The site on the higB-1 toxin, a plasmid maintenance system killer protein from Neisseria zoodegmatis, posed a problem of mixed chemistry. Along a short helical stretch and its neighboring loops, aromatic and aliphatic side chains lay among charged groups and exposed backbone. A nanobody had to cover the greasy parts without stranding the polar ones. All structures and binding effects described here were predicted by computation, and none was measured in a laboratory.

Target sequence: MIKSFKHKGLAIFFETGNKAGIQANHAEKLKLQLSALNRATSPRDVNAPGWQLHQLSGNLKDHWSIKVNGNWRITFRFNGNDVEVVDYQDYH

Starting nanobody: EVQLVESGGGLVQAGGSLRLFCAASGFDLSGFRNAWLRQAPGKRREWVALIGIGVFTLYADSVKDRFTISRDNAKNTVSLQMNSLKPEDTAIYFCARSSFFEIQLWGQGTQVTVSS

Predicted complex (target, then binder):
């Protein structure tokens, strides 16, 4: 279950469907990915085709990343069965 | 029949405070996410504050540290404490119930006017 977000606009989209804080054309993909993250108990549960799941390195080594569209990615970490610090960024 | 009814709006001078209330009937607020949104004249309706099923809250940057959302499950109400009010806070304020990715129910709104 998702317990926290780092990105406020993504959190509001998740909780209400309000798109003002996200790229509007990502909304359908973000719905699928956030729904999967909310049900996920491990990183494998979000290893869907085209999502390019991978673990980050350095000071983010406990974090994982999945691709939204273009250069945009969602990053997050697991704490047990829960997902935390969900972020949403453009990675040029 | 499920309803949300806002109250507490009015005219207030800049720097002042106002507390809005949202009363729910026909359902228990504790089982849902609740939000305050606002719409200024000529502007799109914008998100202001959200309180989740647990105790977490989220605020728009424009109101952070000035507004506080809270829920009283015993009274079945959500409130918005608005401090340090500015003329740009002038809007119709709406209470809403949400589920994931959608607003399910809106109140009628309450007018807040902040004079300079």
């Amino acid at each position: 279950m998702i317990k926290s977000f780092k990105h406020k606009g993504l959190a509001i989209f998740f909780e209400t469907g309000n798109k003002a804080g996200i790229q509007a054309n990502h909304a359908e993909k973000l719905k699928l990915q956030l729904s999967a993250l909310n049900r996920a108990t491990s990183p494998r549960d979000v290893n869907a085709p085209g999502w390019q799941l991978h673990q980050l390195s350095g000071n983010l080594k406990d974090h994982w990343s999945i691709k939204v569209n273009g250069n945009w990615r969602i990053t997050f970490r697991f704490n047990g069965n829960d997902v935390e610090v969900v972020d949403y960024q453009d990675y040029h | 029949e499920v309803q949300l009814v806002e109250s507490g709006g009015g005219l207030v001078q800049a720097g002042g405070s106002l507390r809005l209330f949202c009363a729910a009937s026909g359902f228990d607020l504790s089982g849902f996410r609740n939000a305050w949104l606002r719409q200024a004249p000529g502007k799109r309706r914008e998100w202001v504050a959200l309180i989740g099923i647990g105790v977490f809250t989220l605020y728009a940057d424009s109101v952070k540290d000035r507004f506080t959302i809270s829920r009283d499950n015993a009274k079945n109400t959500v409130s918005l404490q608005m401090n340090s009010l500015k003329p740009e806070d002038t809007a119709i304020y709406f209470c809403a119930r949400s589920s994931f990715f959608e607003i399910q129910l809106w109140g009628q709104g309450t007018q807040v006017t902040v004079s300079s």

Residues were numbered sequentially along each chain, without an antibody numbering scheme. In the starting model, the binder's Trp47, Leu50 and Leu58 gathered around target Ile12. Its Arg33 formed a salt bridge with target Glu15, and its Asp61 another with target Lys8. CDR3 lay along target Phe14 to Thr16, making backbone hydrogen bonds. This design was the first lead, and each variant was built from and compared with the lead of the moment.

The first variant combined F100Q and F101M in CDR3, and its predicted affinity decreased. Binder Phe100 had rested on target Phe14, while Phe101 had nestled among target Phe13, Phe14, Lys31 and Leu34. With both rings gone, the nanobody could not be placed reliably. A polar amide and a flexible thioether were probably poor substitutes on this hydrophobic patch, though their separate effects were unknown.

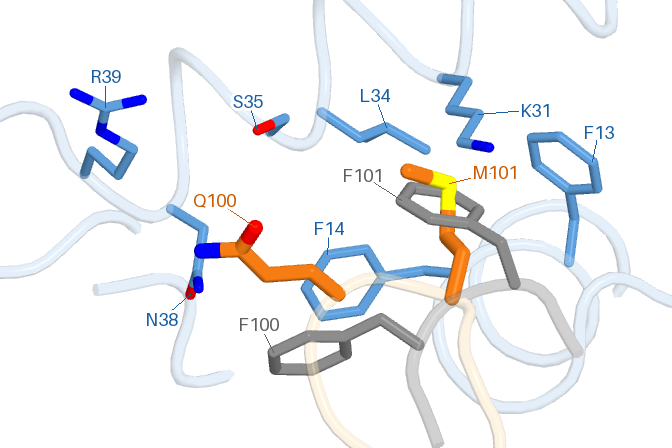
F100Q and F101M near target Phe13, Phe14, Lys31 and Leu34, with old side chains in gray, new ones in orange and target residues in blue. Each close-up shows one of several predicted models, with close polar atoms joined by dashes; the text follows the consensus of the predictions, so the two can differ.

R33S in CDR1, together with F100P in CDR3, gave a predicted gain. Ser33 replaced the salt bridge to target Glu15 with a hydrogen bond, and Pro100 kept the contact with target Phe14. Binder Phe56 also reached target Phe5, although binder residues 102 and 103 lost their backbone hydrogen bonds to target Thr16 and Ser98 no longer leaned on it. The smaller serine may have let the surfaces settle differently, or proline may have stiffened the loop. Neither could be credited alone, and both passed into the new lead.

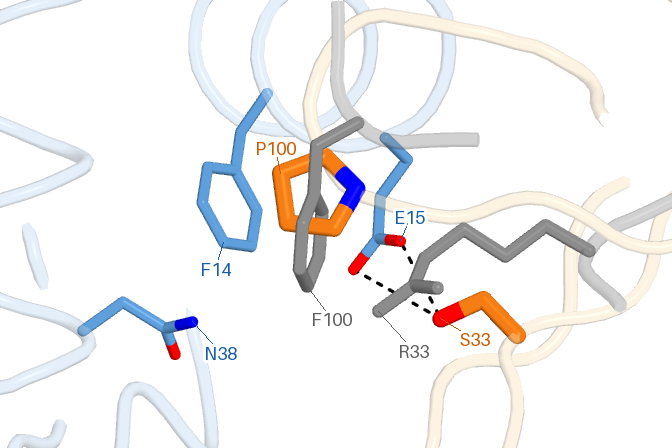
R33S and F100P beside target Phe14 and Glu15.

S33L scored far below the current lead. The binder's serine had hydrogen-bonded to target Glu15, whereas the leucine variant yielded no dependable binding geometry. Leucine cannot offer a side-chain hydrogen bond, and it probably crowded the carboxylate with nonpolar atoms. Since arginine had been accommodated here, size alone seemed an unlikely cause.

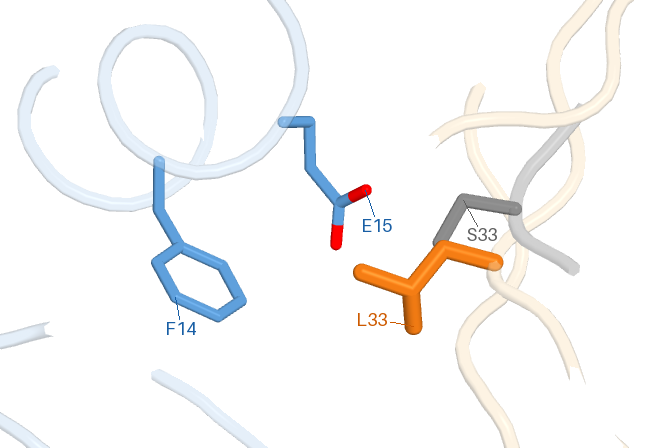
S33L beside target Phe14 and Glu15.

Predicted affinity increased with G52A and F56Y, both in CDR2. Binder Tyr56 preserved the phenylalanine's contacts with target Lys3, Ser4, Phe5 and Glu15 and added a hydrogen bond to Glu15. Ala52 just grazed that glutamate, where glycine had made no lasting contact. A hydroxyl added to an already seated ring was a plausible source of the gain, but alanine could also have steadied the loop. Both mutations were carried forward.

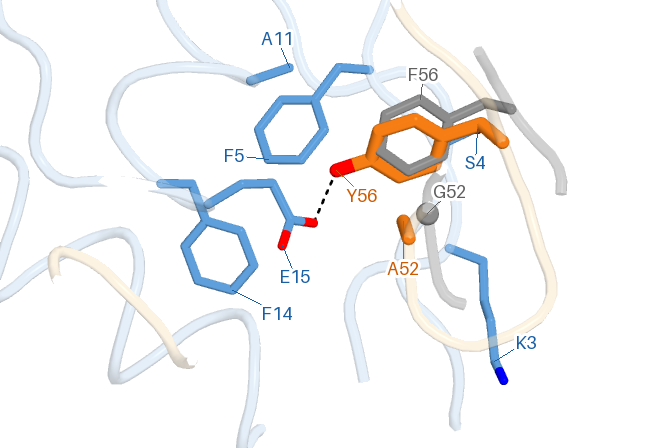
G52A and F56Y with target Lys3, Ser4, Phe5 and Glu15.

The CDR2 pair Y56I and L58E brought a large predicted loss. Binder Ile56 retained only a faint contact with target Lys3, giving up the tyrosine's broad coverage and its hydrogen bond. Position 58 left target Ala11 and Ile12, and the new glutamate lay against target Lys8. Neither that nearby positive charge nor a contact between binder Leu50 and target Ile12 appeared to make up for the lost ring and leucine.

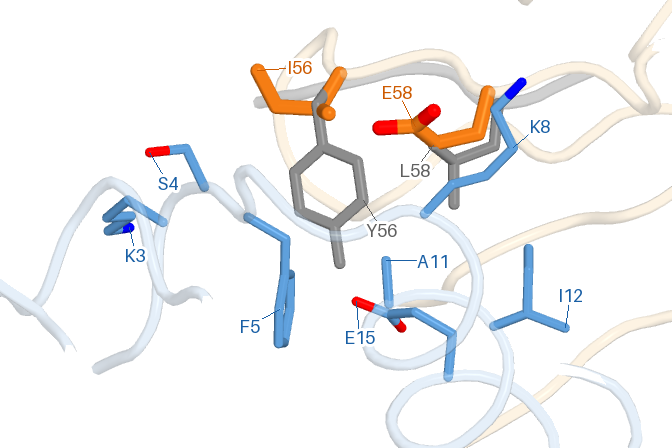
Y56I and L58E with target Lys3, Phe5, Lys8, Ala11, Ile12 and Glu15.

On its own, E102R in CDR3 was predicted to stabilize the complex. The lead's Glu102 had only skimmed target Glu15, Thr16 and Gly17, while Arg102 recovered the backbone hydrogen bond to Thr16 seen in the starting design. No new salt bridge appeared. Removing a negative charge near target Glu15 may have allowed the loop to lie closer, so the side chain's benefit was perhaps indirect. Arg102 joined the lead.

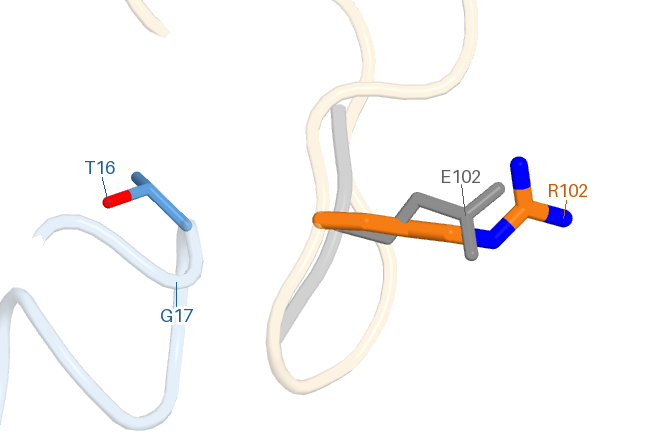
E102R beside target Thr16 and Gly17.

I53L in CDR2 left predicted affinity essentially unchanged. The binder's leucine made fuller contact with target Met1 than isoleucine had. Chain ends are often mobile, which might explain why the extra contact counted for so little. The lead kept Ile53.

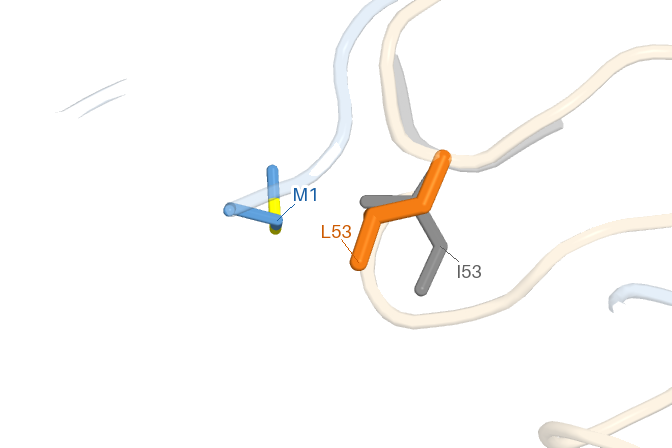
I53L next to target Met1.

Predicted affinity fell sharply with S98R in CDR3. Like serine, the binder's arginine hydrogen-bonded to the backbone of target Glu15, and it also lay across Glu15 and Thr16. Elsewhere, binder Arg102 and Ile103 lost their hold on target Thr16, and Trp47 parted from target Lys8. The long side chain may have displaced its neighbors, and it formed no salt bridge with the glutamate in return.

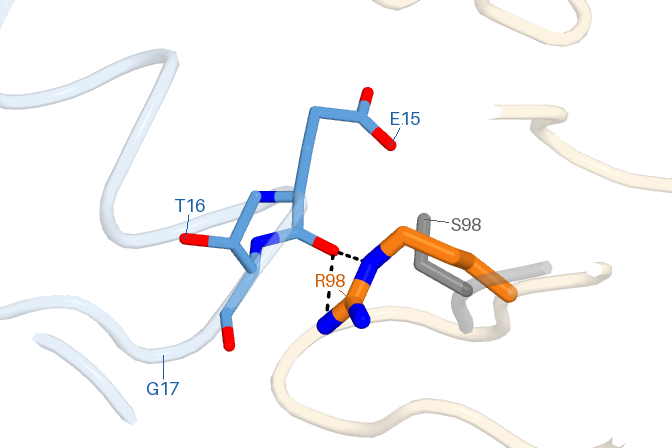
S98R with target Glu15, Thr16 and Gly17.

A variant carrying L58P in CDR2 and S99Q in CDR3 scored below the current lead. Binder Pro58 still met target Ile12 but no longer Ala11. Tyr56 picked up Ala11 while losing target Lys3 and Glu15, including its hydrogen bond. Binder Gln99, like serine, stayed at the fringe of target Phe14 and Glu15. The changes suggested that proline had distorted CDR2, although a cost from glutamine could not be excluded.

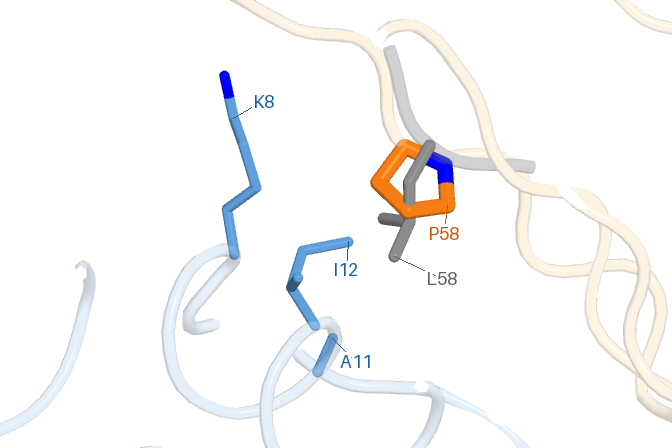
L58P with target Lys8, Ala11 and Ile12.

N34M in CDR1 with S98Y in CDR3 scored about level with the current lead. Binder position 34 had no persistent target contact in either form. Tyr98 traded serine's hydrogen bond for packing against target Glu15 and Thr16, and the same neighboring contacts disappeared as with S98R. This time, however, binder Trp47 reached target Thr16, Leu58 reached Glu15, and Phe101 made a backbone hydrogen bond with Gly17. These gains may have offset the losses. Neither mutation was kept.

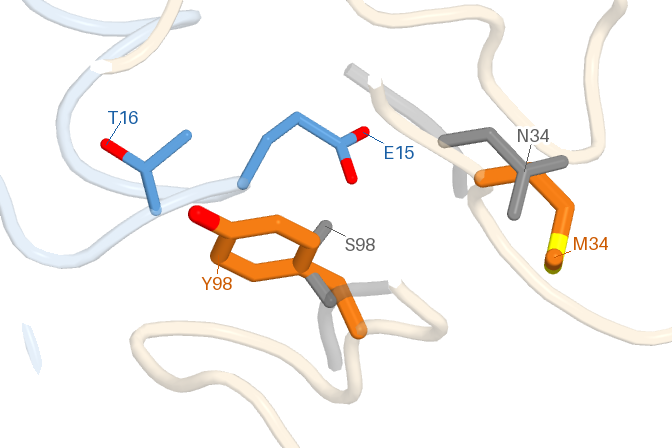
N34M and S98Y, shown with target Glu15 and Thr16.

Y56H and L58N in CDR2 were predicted to destabilize the complex strongly. Binder His56 only brushed target Lys3, Ser4 and Phe5 and made no hydrogen bond to Glu15. Asn58 lost target Ile12 and sat loosely near Lys8 and Ala11. The smaller, more polar pair apparently covered too little of this surface, though the loss could not be apportioned between them.

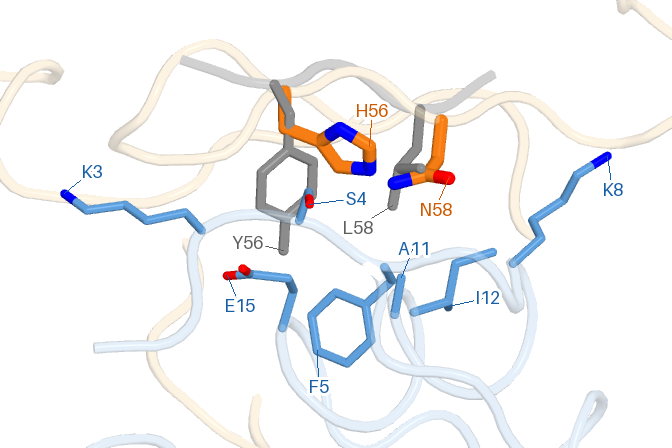
Y56H and L58N with target Lys3, Ser4, Phe5, Lys8, Ala11, Ile12 and Glu15.

Pairing S98Y with S99D in CDR3 produced a large predicted loss. Binder Tyr98 now rested only on target Thr16, without serine's hydrogen bond. Binder Arg102 and Ile103 again let go of Thr16, and Trp47 of target Lys8, with no compensating contacts. Asp99 sat at the edge of target Glu15, where like charges could repel. Because tyrosine had been tolerated alongside N34M, the aspartate was a reasonable suspect, but the absence of Met34 might also have mattered.

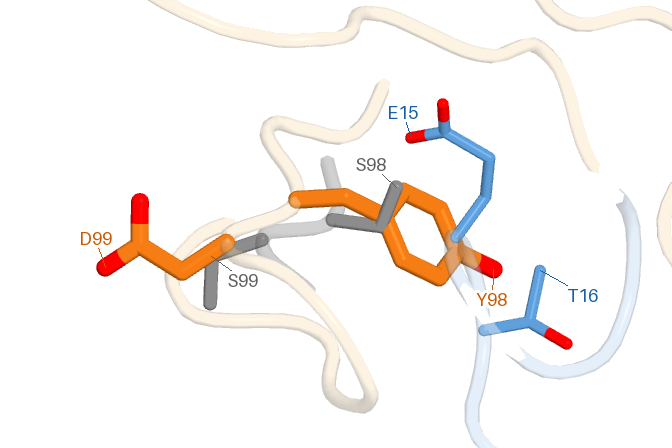
S98Y and S99D beside target Glu15 and Thr16.

G31S in CDR1 made no appreciable difference to predicted affinity. Neither glycine nor serine at this binder position stayed in touch with the target, so the added hydroxyl presumably had nothing there to engage. Gly31 was retained.

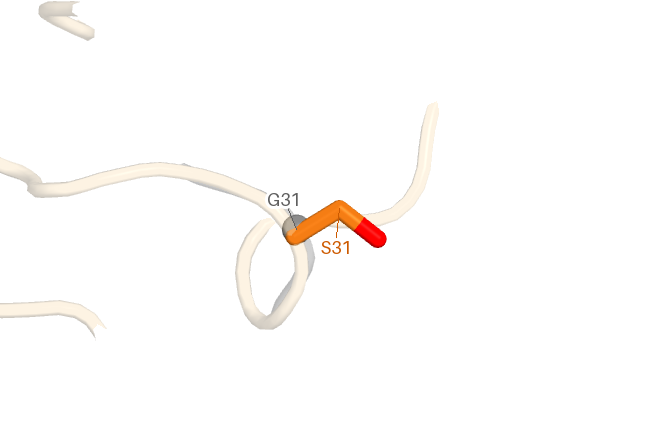
G31S, with no target residue near enough to be drawn.

With S33F in CDR1 and S98R in CDR3, predicted affinity decreased steeply. The lead's two serines had hydrogen-bonded to target Glu15, one of them through its backbone, and without them no trustworthy arrangement of the complex emerged. The result was consistent with the separate losses from S33L and S98R, but did not reveal how much phenylalanine itself cost.

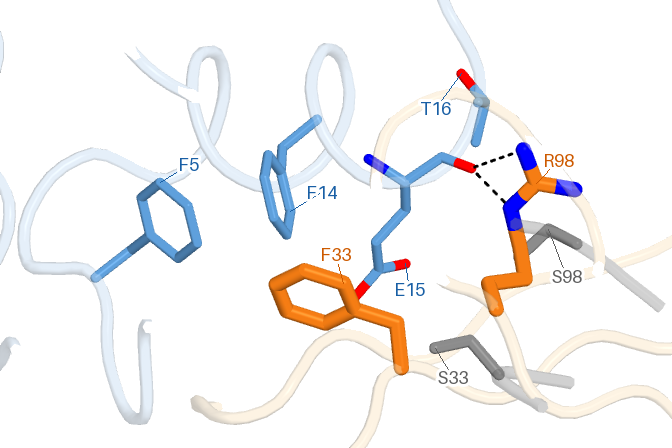
S33F and S98R with target Phe5, Phe14, Glu15 and Thr16.

The single CDR3 mutation F101S scored far below the current lead. The binder's phenylalanine had filled the patch formed by target Phe13, Phe14, Lys31 and Leu34, while its backbone bonded to Phe14. With serine, the model no longer settled on a credible placement. A small polar side chain could not cover that surface, and this isolated change pointed to the ring as an anchor.

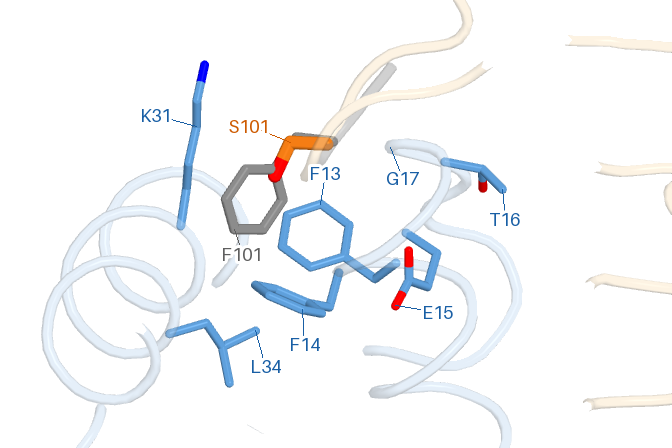
F101S with target Phe13, Phe14, Lys31 and Leu34.

S99L and F101I, both in CDR3, were predicted to destabilize the complex substantially. Binder Ile101 kept the backbone hydrogen bond and the contacts with target Phe13, Phe14 and Lys31, but fell short of Leu34. Leu99 remained peripheral, with only a glancing contact to target Glu15. Hydrophobicity at binder position 101 was probably not enough without the reach and flat face of a ring, although the leucine may have shared the blame.

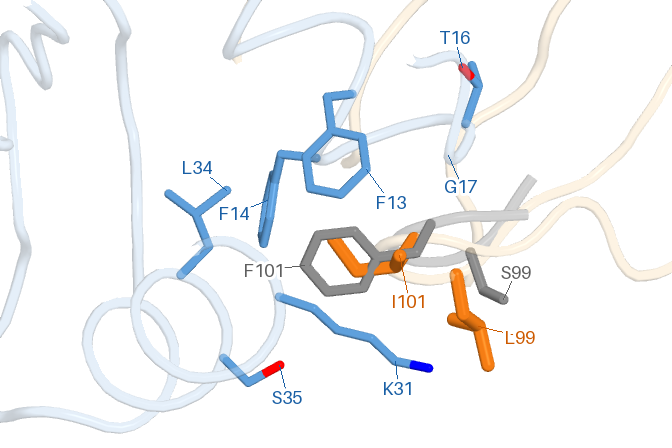
S99L and F101I with target Phe13, Phe14, Lys31 and Leu34.

The best design overall was the lead reached with E102R, which carried R33S, G52A, F56Y, F100P and E102R. It scored far above the starting nanobody, and its predicted interface was of moderate confidence.

Final nanobody: EVQLVESGGGLVQAGGSLRLFCAASGFDLSGFSNAWLRQAPGKRREWVALIAIGVYTLYADSVKDRFTISRDNAKNTVSLQMNSLKPEDTAIYFCARSSPFRIQLWGQGTQVTVSS

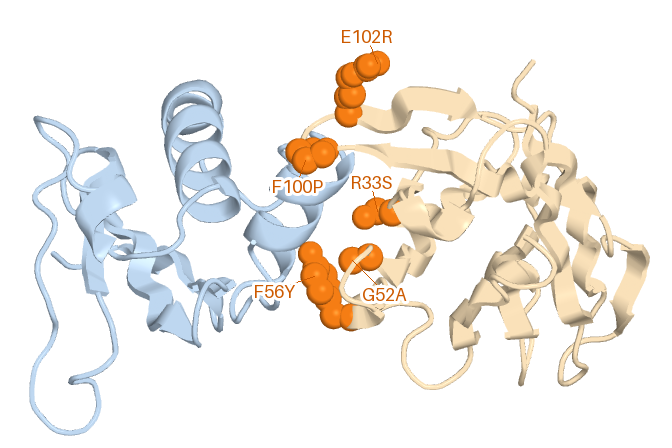
The whole final complex, with the target in pale blue, the binder in pale orange and side chains that differ from the start as orange spheres.

Taken together, the predictions favored a binder that covered the target's hydrophobic patches and surrounded its Glu15 with hydrogen-bond donors. Binder position 101 called for phenylalanine against target Phe13, Phe14, Lys31 and Leu34, and proline sufficed beside it at 100. Tyrosine suited binder position 56, spanning target Lys3 to Phe5 while bonding to Glu15, and serines at 33 and 98 supplied compact polar partners for the same residue. Binder Leu58 and Trp47 covered target Ile12, and Asp61 paired with target Lys8, although Trp47 and Asp61 were never varied. At binder position 102, arginine was preferred to glutamate and came with a backbone bond to target Thr16.

The predictions argued against nonpolar bulk at binder position 33, arginine at 98 and the loss of the ring at 101. On the weaker evidence of paired mutations, they also discouraged smaller residues at 56, polar residues or proline at 58, and a negative charge at 99. The conservative changes at binder positions 31 and 53 offered no predicted benefit. What the modelled site favored was well-fitted rings, small hydroxyl-bearing side chains near target Glu15, and a CDR3 able to lie close along the target's backbone.